# Side-chain swaps in a minibinder against a bacterial tyrosine recombinase

The site on this bacterial tyrosine-type recombinase/integrase posed a mixed chemical problem. A partner had to cover helices bearing tyrosines, leucines, histidines and serines while also accommodating the arginines and lysines around them. All structures and binding outcomes here came from computation, and none was tested experimentally.

Target sequence: LHRANIQEYISYMRNVRGYHPKTVNHHLSSLRSLNEYLIMSGRQTEAAVLDSDFMKIQIQYASPCTVEKKDVEAFRQRLLESGSKRDFCIVTLYAYSGIRRSECVNLKLSQIDLTAKELRIVGKGDKHRLVYLSDKIVNAIREYLKVRDSDSPYLFVSRQNGKLSPSRINQIFNQYSDVIIPKTLRHYFCPNALQNGYAIHEVAN

Starting binder, an acidic 74-residue helical design: NDDDDEDQEEAIEILIEMALAAGDNDEEKEKLLKILLKNYEDFLYDAEDEEEEYLFERAVELIEERIEEVKAQQ

The predicted pose of the binder on its target:
Amino acid sequence: LHRANIQEYISYMRNVRGYHPKTVNHHLSSLRSLNEYLIMSGRQTEAAVLDSDFMKIQIQYASPCTVEKKDVEAFRQRLLESGSKRDFCIVTLYAYSGIRRSECVNLKLSQIDLTAKELRIVGKGDKHRLVYLSDKIVNAIREYLKVRDSDSPYLFVSRQNGKLSPSRINQIFNQYSDVIIPKTLRHYFCPNALQNGYAIHEVAN
Amino acid sequence: NDDDDEDQEEAIEILIEMALAAGDNDEEKEKLLKILLKNYEDFLYDAEDEEEEYLFERAVELIEERIEEVKAQQ
Repeated sequence: LHRANIQEYISYMRNVRGYHPKTVNHHLSSLRSLNEYLIMSGRQTEAAVLDSDFMKIQIQYASPCTVEKKDVEAFRQRLLESGSKRDFCIVTLYAYSGIRRSECVNLKLSQIDLTAKELRIVGKGDKHRLVYLSDKIVNAIREYLKVRDSDSPYLFVSRQNGKLSPSRINQIFNQYSDVIIPKTLRHYFCPNALQNGYAIHEVAN
Repeated sequence: NDDDDEDQEEAIEILIEMALAAGDNDEEKEKLLKILLKNYEDFLYDAEDEEEEYLFERAVELIEERIEEVKAQQ
């Protein structure tokens, strides 16, 4: 990596494409990771990516538009009425565990203990968190498992018995609501975890 | 910002080409691409909106495709 190439790339992103500063910073952060590896491995002696290259971002403290319990339950009811036990299970898991999209598509049967009502989620950096399953989640998983017919180790499978893509999750939500997206339910879960009796360490993770 | 799919893919491909250019052999190229992949997987995990989710998901796909191409050359 050379300093001139980094500067040219920054100019491209800012001046030719006009990307949002957050997008520019994400791409620069990935290049910094490469640069750090090259320095540590002895391939390069100088930093090509500098702290001064990063654009300043105004931090937004206001929450996005949130939903009330009645809206979440109406959304879940639409999924229940759809007849898809898989899709109902997915949205129920979002609303009551705070699962992320990547965690959902990578969730394996071995991570679920329905007798203990526990779910072990493997998150960022292979860090694990334990989520206790409400009866709503347990019932949704049991009903899905009755109709799931697959040899896949993944809980949620496509109609072709492959692992769901992350984009399929967004497609599922979009089929039943113009306003409720996966992020909406994660935000709903976070404020409500203490009210629903979940352990604080599950929320703080 | 008016970021259509083709323009976002171009920026990702430039990053991929920078990683490939930094590697002296296929083993090093694969390692550098895996460093990029981990970054975009982490960004996807933390994504805040649908535009970010789409961008990072596409980045992961493109990087994974190139990793498989590099592995096939070994």

Each mutant was compared with the template, the best design up to that point. Residues belong to the binder unless labelled as the target's.

## L15Y and Y40W

In helix 1, L15 packed against target Y9, H27 and L31; in helix 2, Y40 lay against target H27 and S30 and hydrogen-bonded to both. Predicted affinity fell sharply, and no reliable binding mode emerged. Either larger side chain may have crowded the region around target H27.

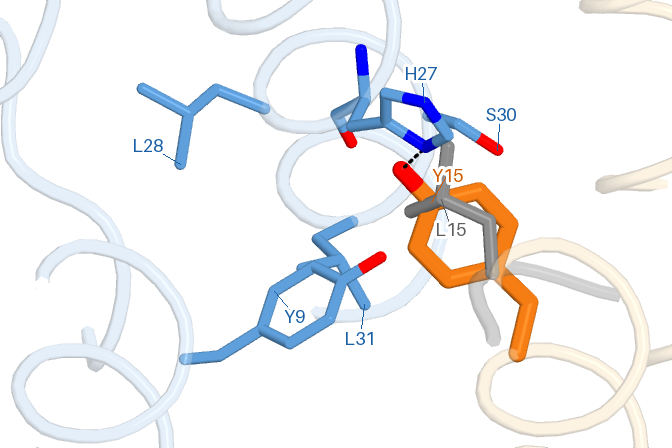
L15Y beside target Y9, H27 and L31, with the old side chain gray, the new one orange and target residues blue. Dashes in these pictures mark polar contacts in a single prediction; only those that persist from model to model count as bonds in the text.

## A11G and E48K

A11 in helix 1 touched target Y19 and made a backbone hydrogen bond to target Y9, while loop residue E48 paired with target K22. Predicted affinity was essentially unchanged, and the template stayed. G11 made backbone hydrogen bonds to both tyrosines, whereas K48 found no lasting partner. The salt bridge was either dispensable or compensated for.

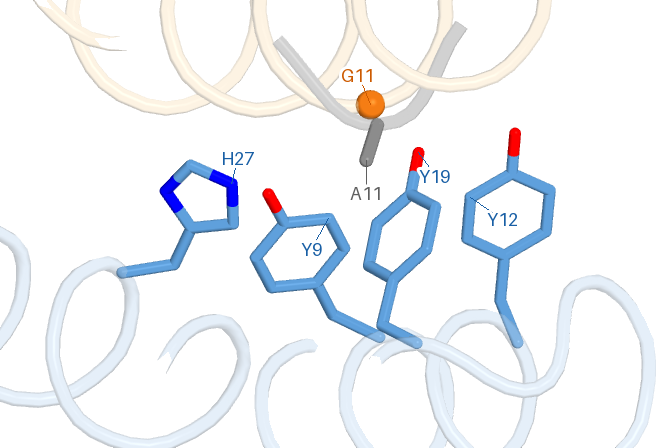
A11G with target Y9, Y12, Y19 and H27.

## D24E and Y40V

Loop residue D24 formed a salt bridge with target R43, and Y40 engaged target H27 and S30. This mutant was a far poorer predicted binder and could not be placed reliably. D24E preserved the charge, making the loss of tyrosine's reach and hydroxyl the likelier cause.

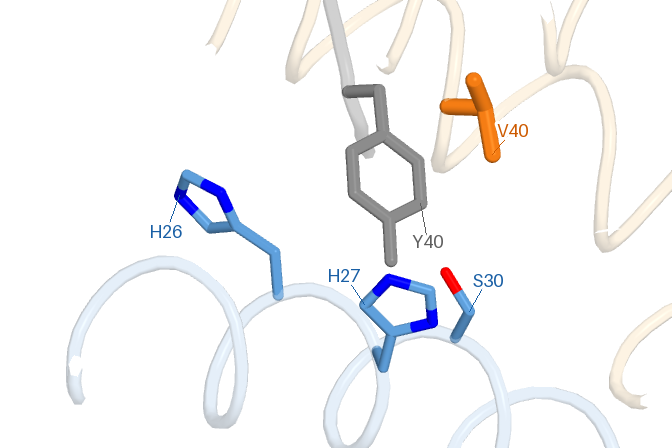
Y40V near target H26, H27 and S30.

## Y40M, L44P and E48T

Besides Y40 and the E48 bridge to target K22, these swaps replaced L44, which grazed target R101 from helix 2. They were predicted to destabilize the complex severely, leaving its arrangement uncertain. Methionine lacks the tyrosine hydroxyl, but proline could also have distorted the helix.

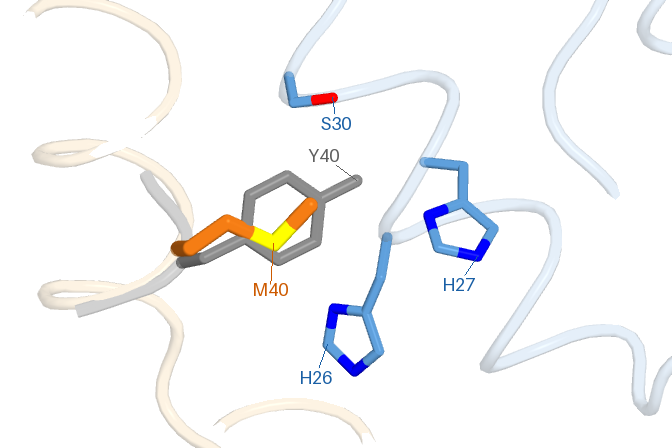
Y40M, laid onto the earlier design's pose, near target H26, H27 and S30.

## N1S, D7L and E57S

N1 brushed target G18. D7 in helix 1 formed a salt bridge with target R17, and E57 in helix 3 contacted target P166 and S167. The mutant was a comparable predicted binder and was not adopted. Neither serine held a contact, but L7 retained packing on target R17 and a backbone hydrogen bond to target Y19, suggesting that charge was optional there.

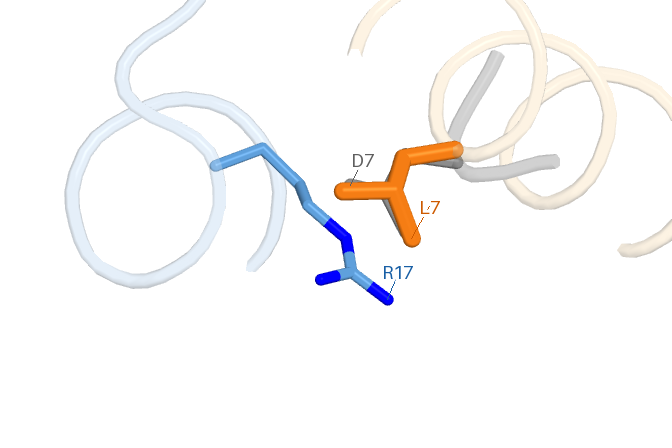
D7L beside target R17, with the old binder laid onto the new pose.

## I35Q, E53R and E57N

I35 in helix 2 rested on target S33, L34 and Y37. In helix 3, E53 paired with target R101, and E57 met target P166 and S167. Predicted affinity was much lower. Q35 traded its packing for a hydrogen bond to target S33, R53 approached the like-charged target R101, and N57 disengaged. Lost nonpolar contact and repulsion plausibly both contributed.

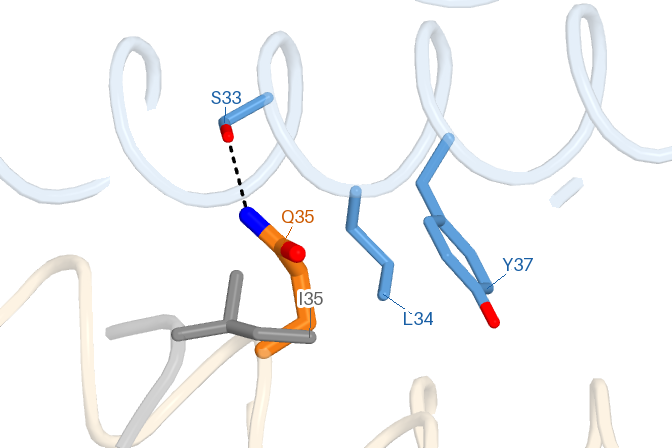
I35Q with target S33, L34 and Y37.

## M18W and Y45D

M18 in helix 1 contacted target L1, Y9 and L31. Y45 in helix 2 packed against target R100, E103, G123 and K124, hydrogen-bonding to that glutamate. The result was a much poorer predicted binder. W18 additionally reached target N5 and I6, but D45 kept only target R100. Losing the broad aromatic surface probably hurt, although tryptophan's bulk may have too.

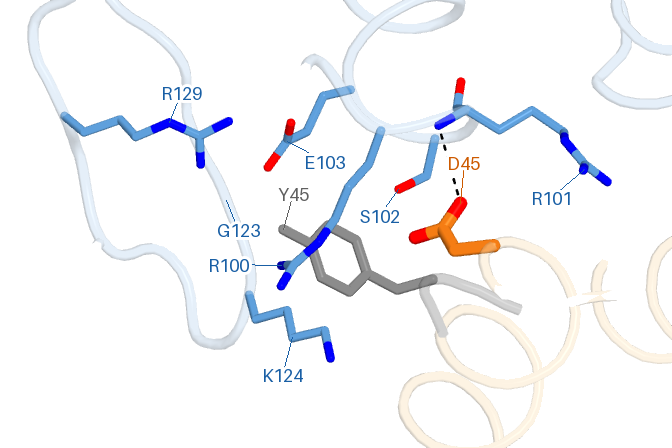
Y45D among target R100, E103, G123 and K124.

## E10V and D46T

E10 in helix 1 hydrogen-bonded to target Y12, and D46 in helix 2 formed a salt bridge with target K124. Together, the swaps were predicted to destabilize the complex. V10 only skimmed target Y12, T46 had no stable partner, and Y45 lost its hydrogen bond to target E103. Either carboxylate may have mattered.

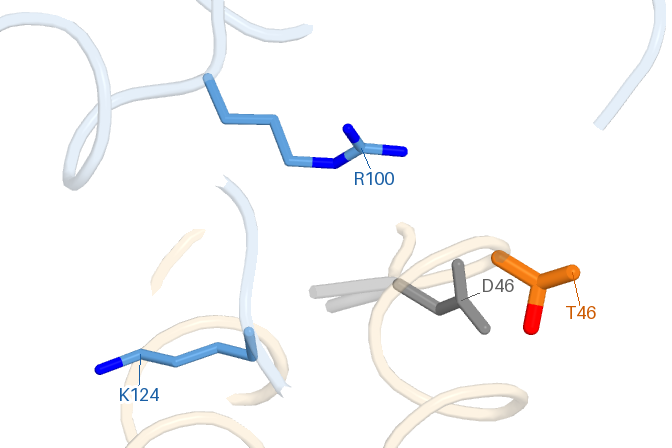
D46T near target R100 and K124.

## D7L, A11G and K34R

D7 paired with target R17, A11 met target Y9 and Y19, and K34 in helix 2 had no persistent contact. Predicted affinity was higher, and all three swaps entered the template. L7 packed on target R17, G11 added a backbone hydrogen bond to target Y19, and E10 gained packing on target Y12. R34 remained unengaged. Helix 1 may have seated better, but D7L and A11G had each appeared in a neutral mutant, so no single swap could be credited.

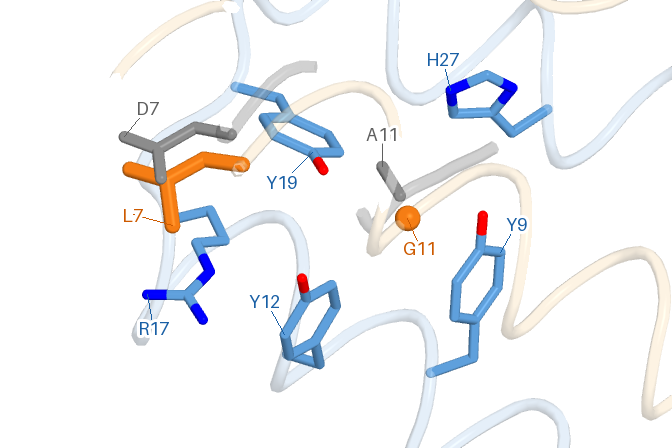
D7L and A11G with target Y9, Y12, R17 and Y19.

## E10D, E28H and E53R

In the new template, E10 touched target Y12 and paired with target R17. E28 in helix 2 bonded to target Y37 and R43, and E53 paired with target R101. This combination was a poorer predicted binder. The shorter D10 kept its bridge but left target Y12, H28 hydrogen-bonded to target R43 without a salt bridge, and R53 again neared target R101. Weaker charge complementarity was a likely factor.

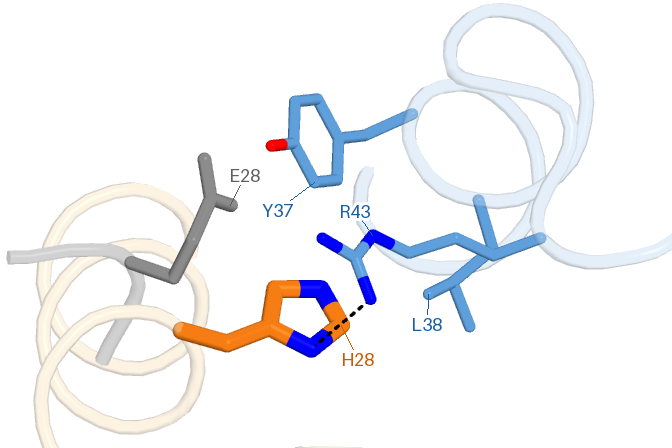
E28H beside target Y37, L38 and R43.

## E48A and L55M

E48 paired with target K22 and made a backbone hydrogen bond to target K183; L55 in helix 3 lightly contacted target T23. Predicted affinity dropped. A48 kept only the backbone bond, M55 packed on target T23, and Y45 lost touch with target E103. Because E48K had been tolerated, the missing bridge alone was an unconvincing explanation.

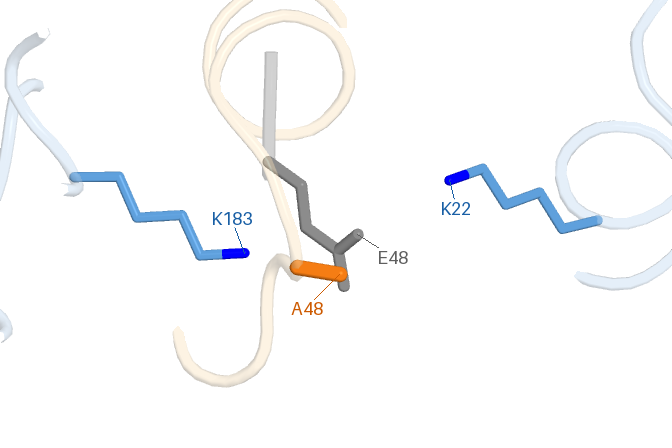
E48A near target K22 and K183.

## A21E and L32Y

A21 in helix 1 made no regular contact, while L32 in helix 2 lay against target L34, Y37 and L38. The mutant was a better predicted binder and became the template. Y32 preserved that packing and added a hydrogen bond to target R43, whereas E21 stayed free. Tyrosine probably suited this nonpolar patch with its charged edge, though it was not tested alone.

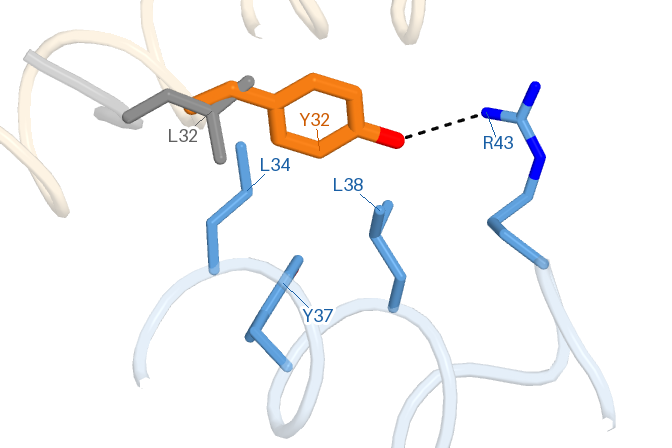
L32Y against target L34, Y37, L38 and R43.

## Q8F, M18F and F43M

Q8 in helix 1 touched target Y19, M18 touched target Y9 and L31, and F43 in helix 2 rested on target H26. These swaps were predicted to destabilize the complex greatly. F8 shifted to target H27, F18 additionally reached target L1, N5 and I6, and M43 stayed on target H26. The contacts did not explain the loss.

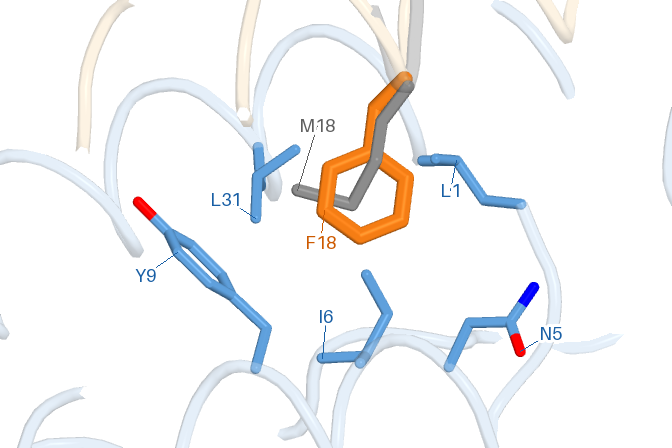
M18F among target L1, N5, I6, Y9 and L31.

## D2P, I12T and D46N

In helix 1, D2 was unengaged and I12 grazed target Y9 and H27; D46 paired with target K124. Predicted affinity was far lower. P2 remained free, T12 brushed only target H27, and N46 touched target K124 without a salt bridge. Y40 also lost packing on target H27 and its bond to target S30, suggesting a wider disturbance.

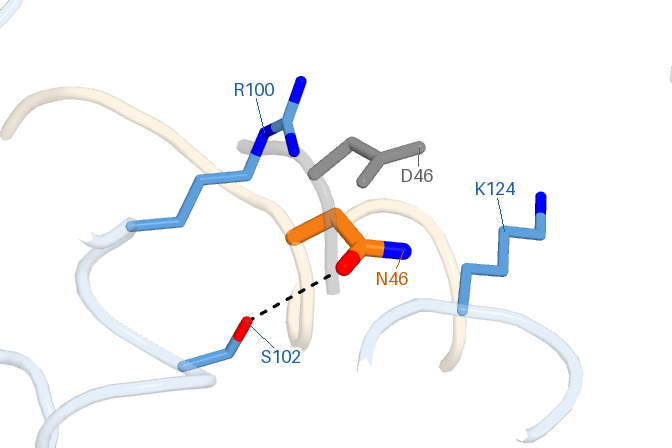
D46N near target R100, S102 and K124.

## I35L and D46N

I35 covered target S33, L34 and Y37, and D46 held target K124. This pair gave a poorer predicted binder. L35 no longer reached target S33, N46 lacked a stable contact, and Y40 lost its bond to target S30. Altered branching, lost charge or both could have been responsible.

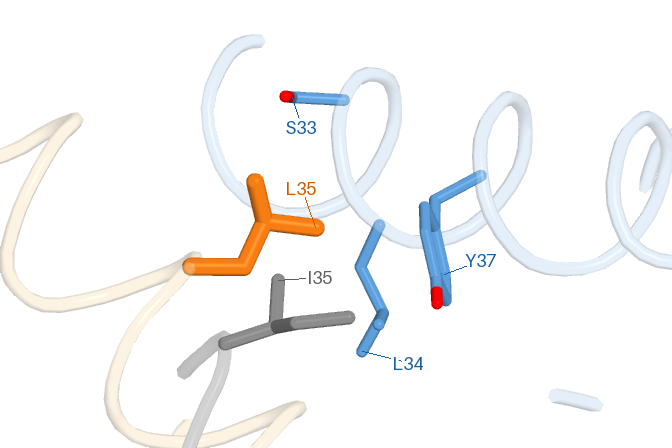
I35L with target S33, L34 and Y37.

## What the predictions favored

The best design carried D7L, A11G, A21E, L32Y and K34R. It was a better predicted binder than the start, with a confidently modelled interface.

Final sequence: NDDDDELQEEGIEILIEMALEAGDNDEEKEKYLRILLKNYEDFLYDAEDEEEEYLFERAVELIEERIEEVKAQQ

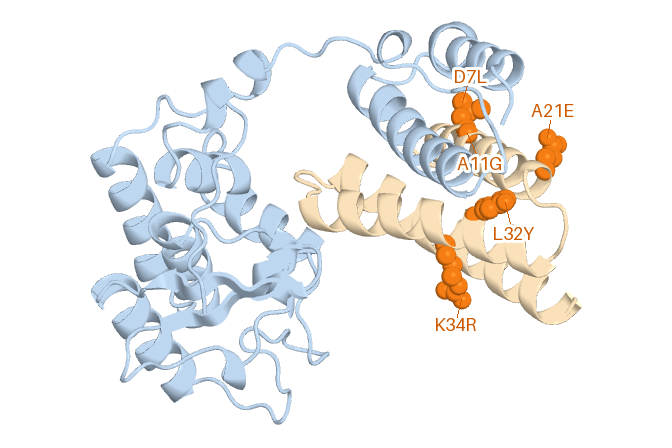
The final complex, with the target pale blue, the binder pale orange and side chains that differ from the start as orange spheres.

Every mutant combined swaps, so these preferences were inferences. The predictions favored a nonpolar core: I14, L15 and M18 around target Y9, and Y32 and I35 over target L34 and Y37. Leucine at 7 and glycine at 11 suited the region by target R17 and Y19. Tyrosines offered both packing and hydrogen bonding, with Y32 reaching target R43 and Y40 engaging target H27 and S30, while Y45 packed between target R100 and K124. Acidic partners suited the basic rim: E10 for target R17, D24 and E28 for target R43, and D46 for target K124.

The changes to avoid were those that recurred only in poorer predicted binders: replacing Y40 or I35, neutralizing D46, swapping E10, putting an aromatic at 18, or placing arginine at 53 near target R101.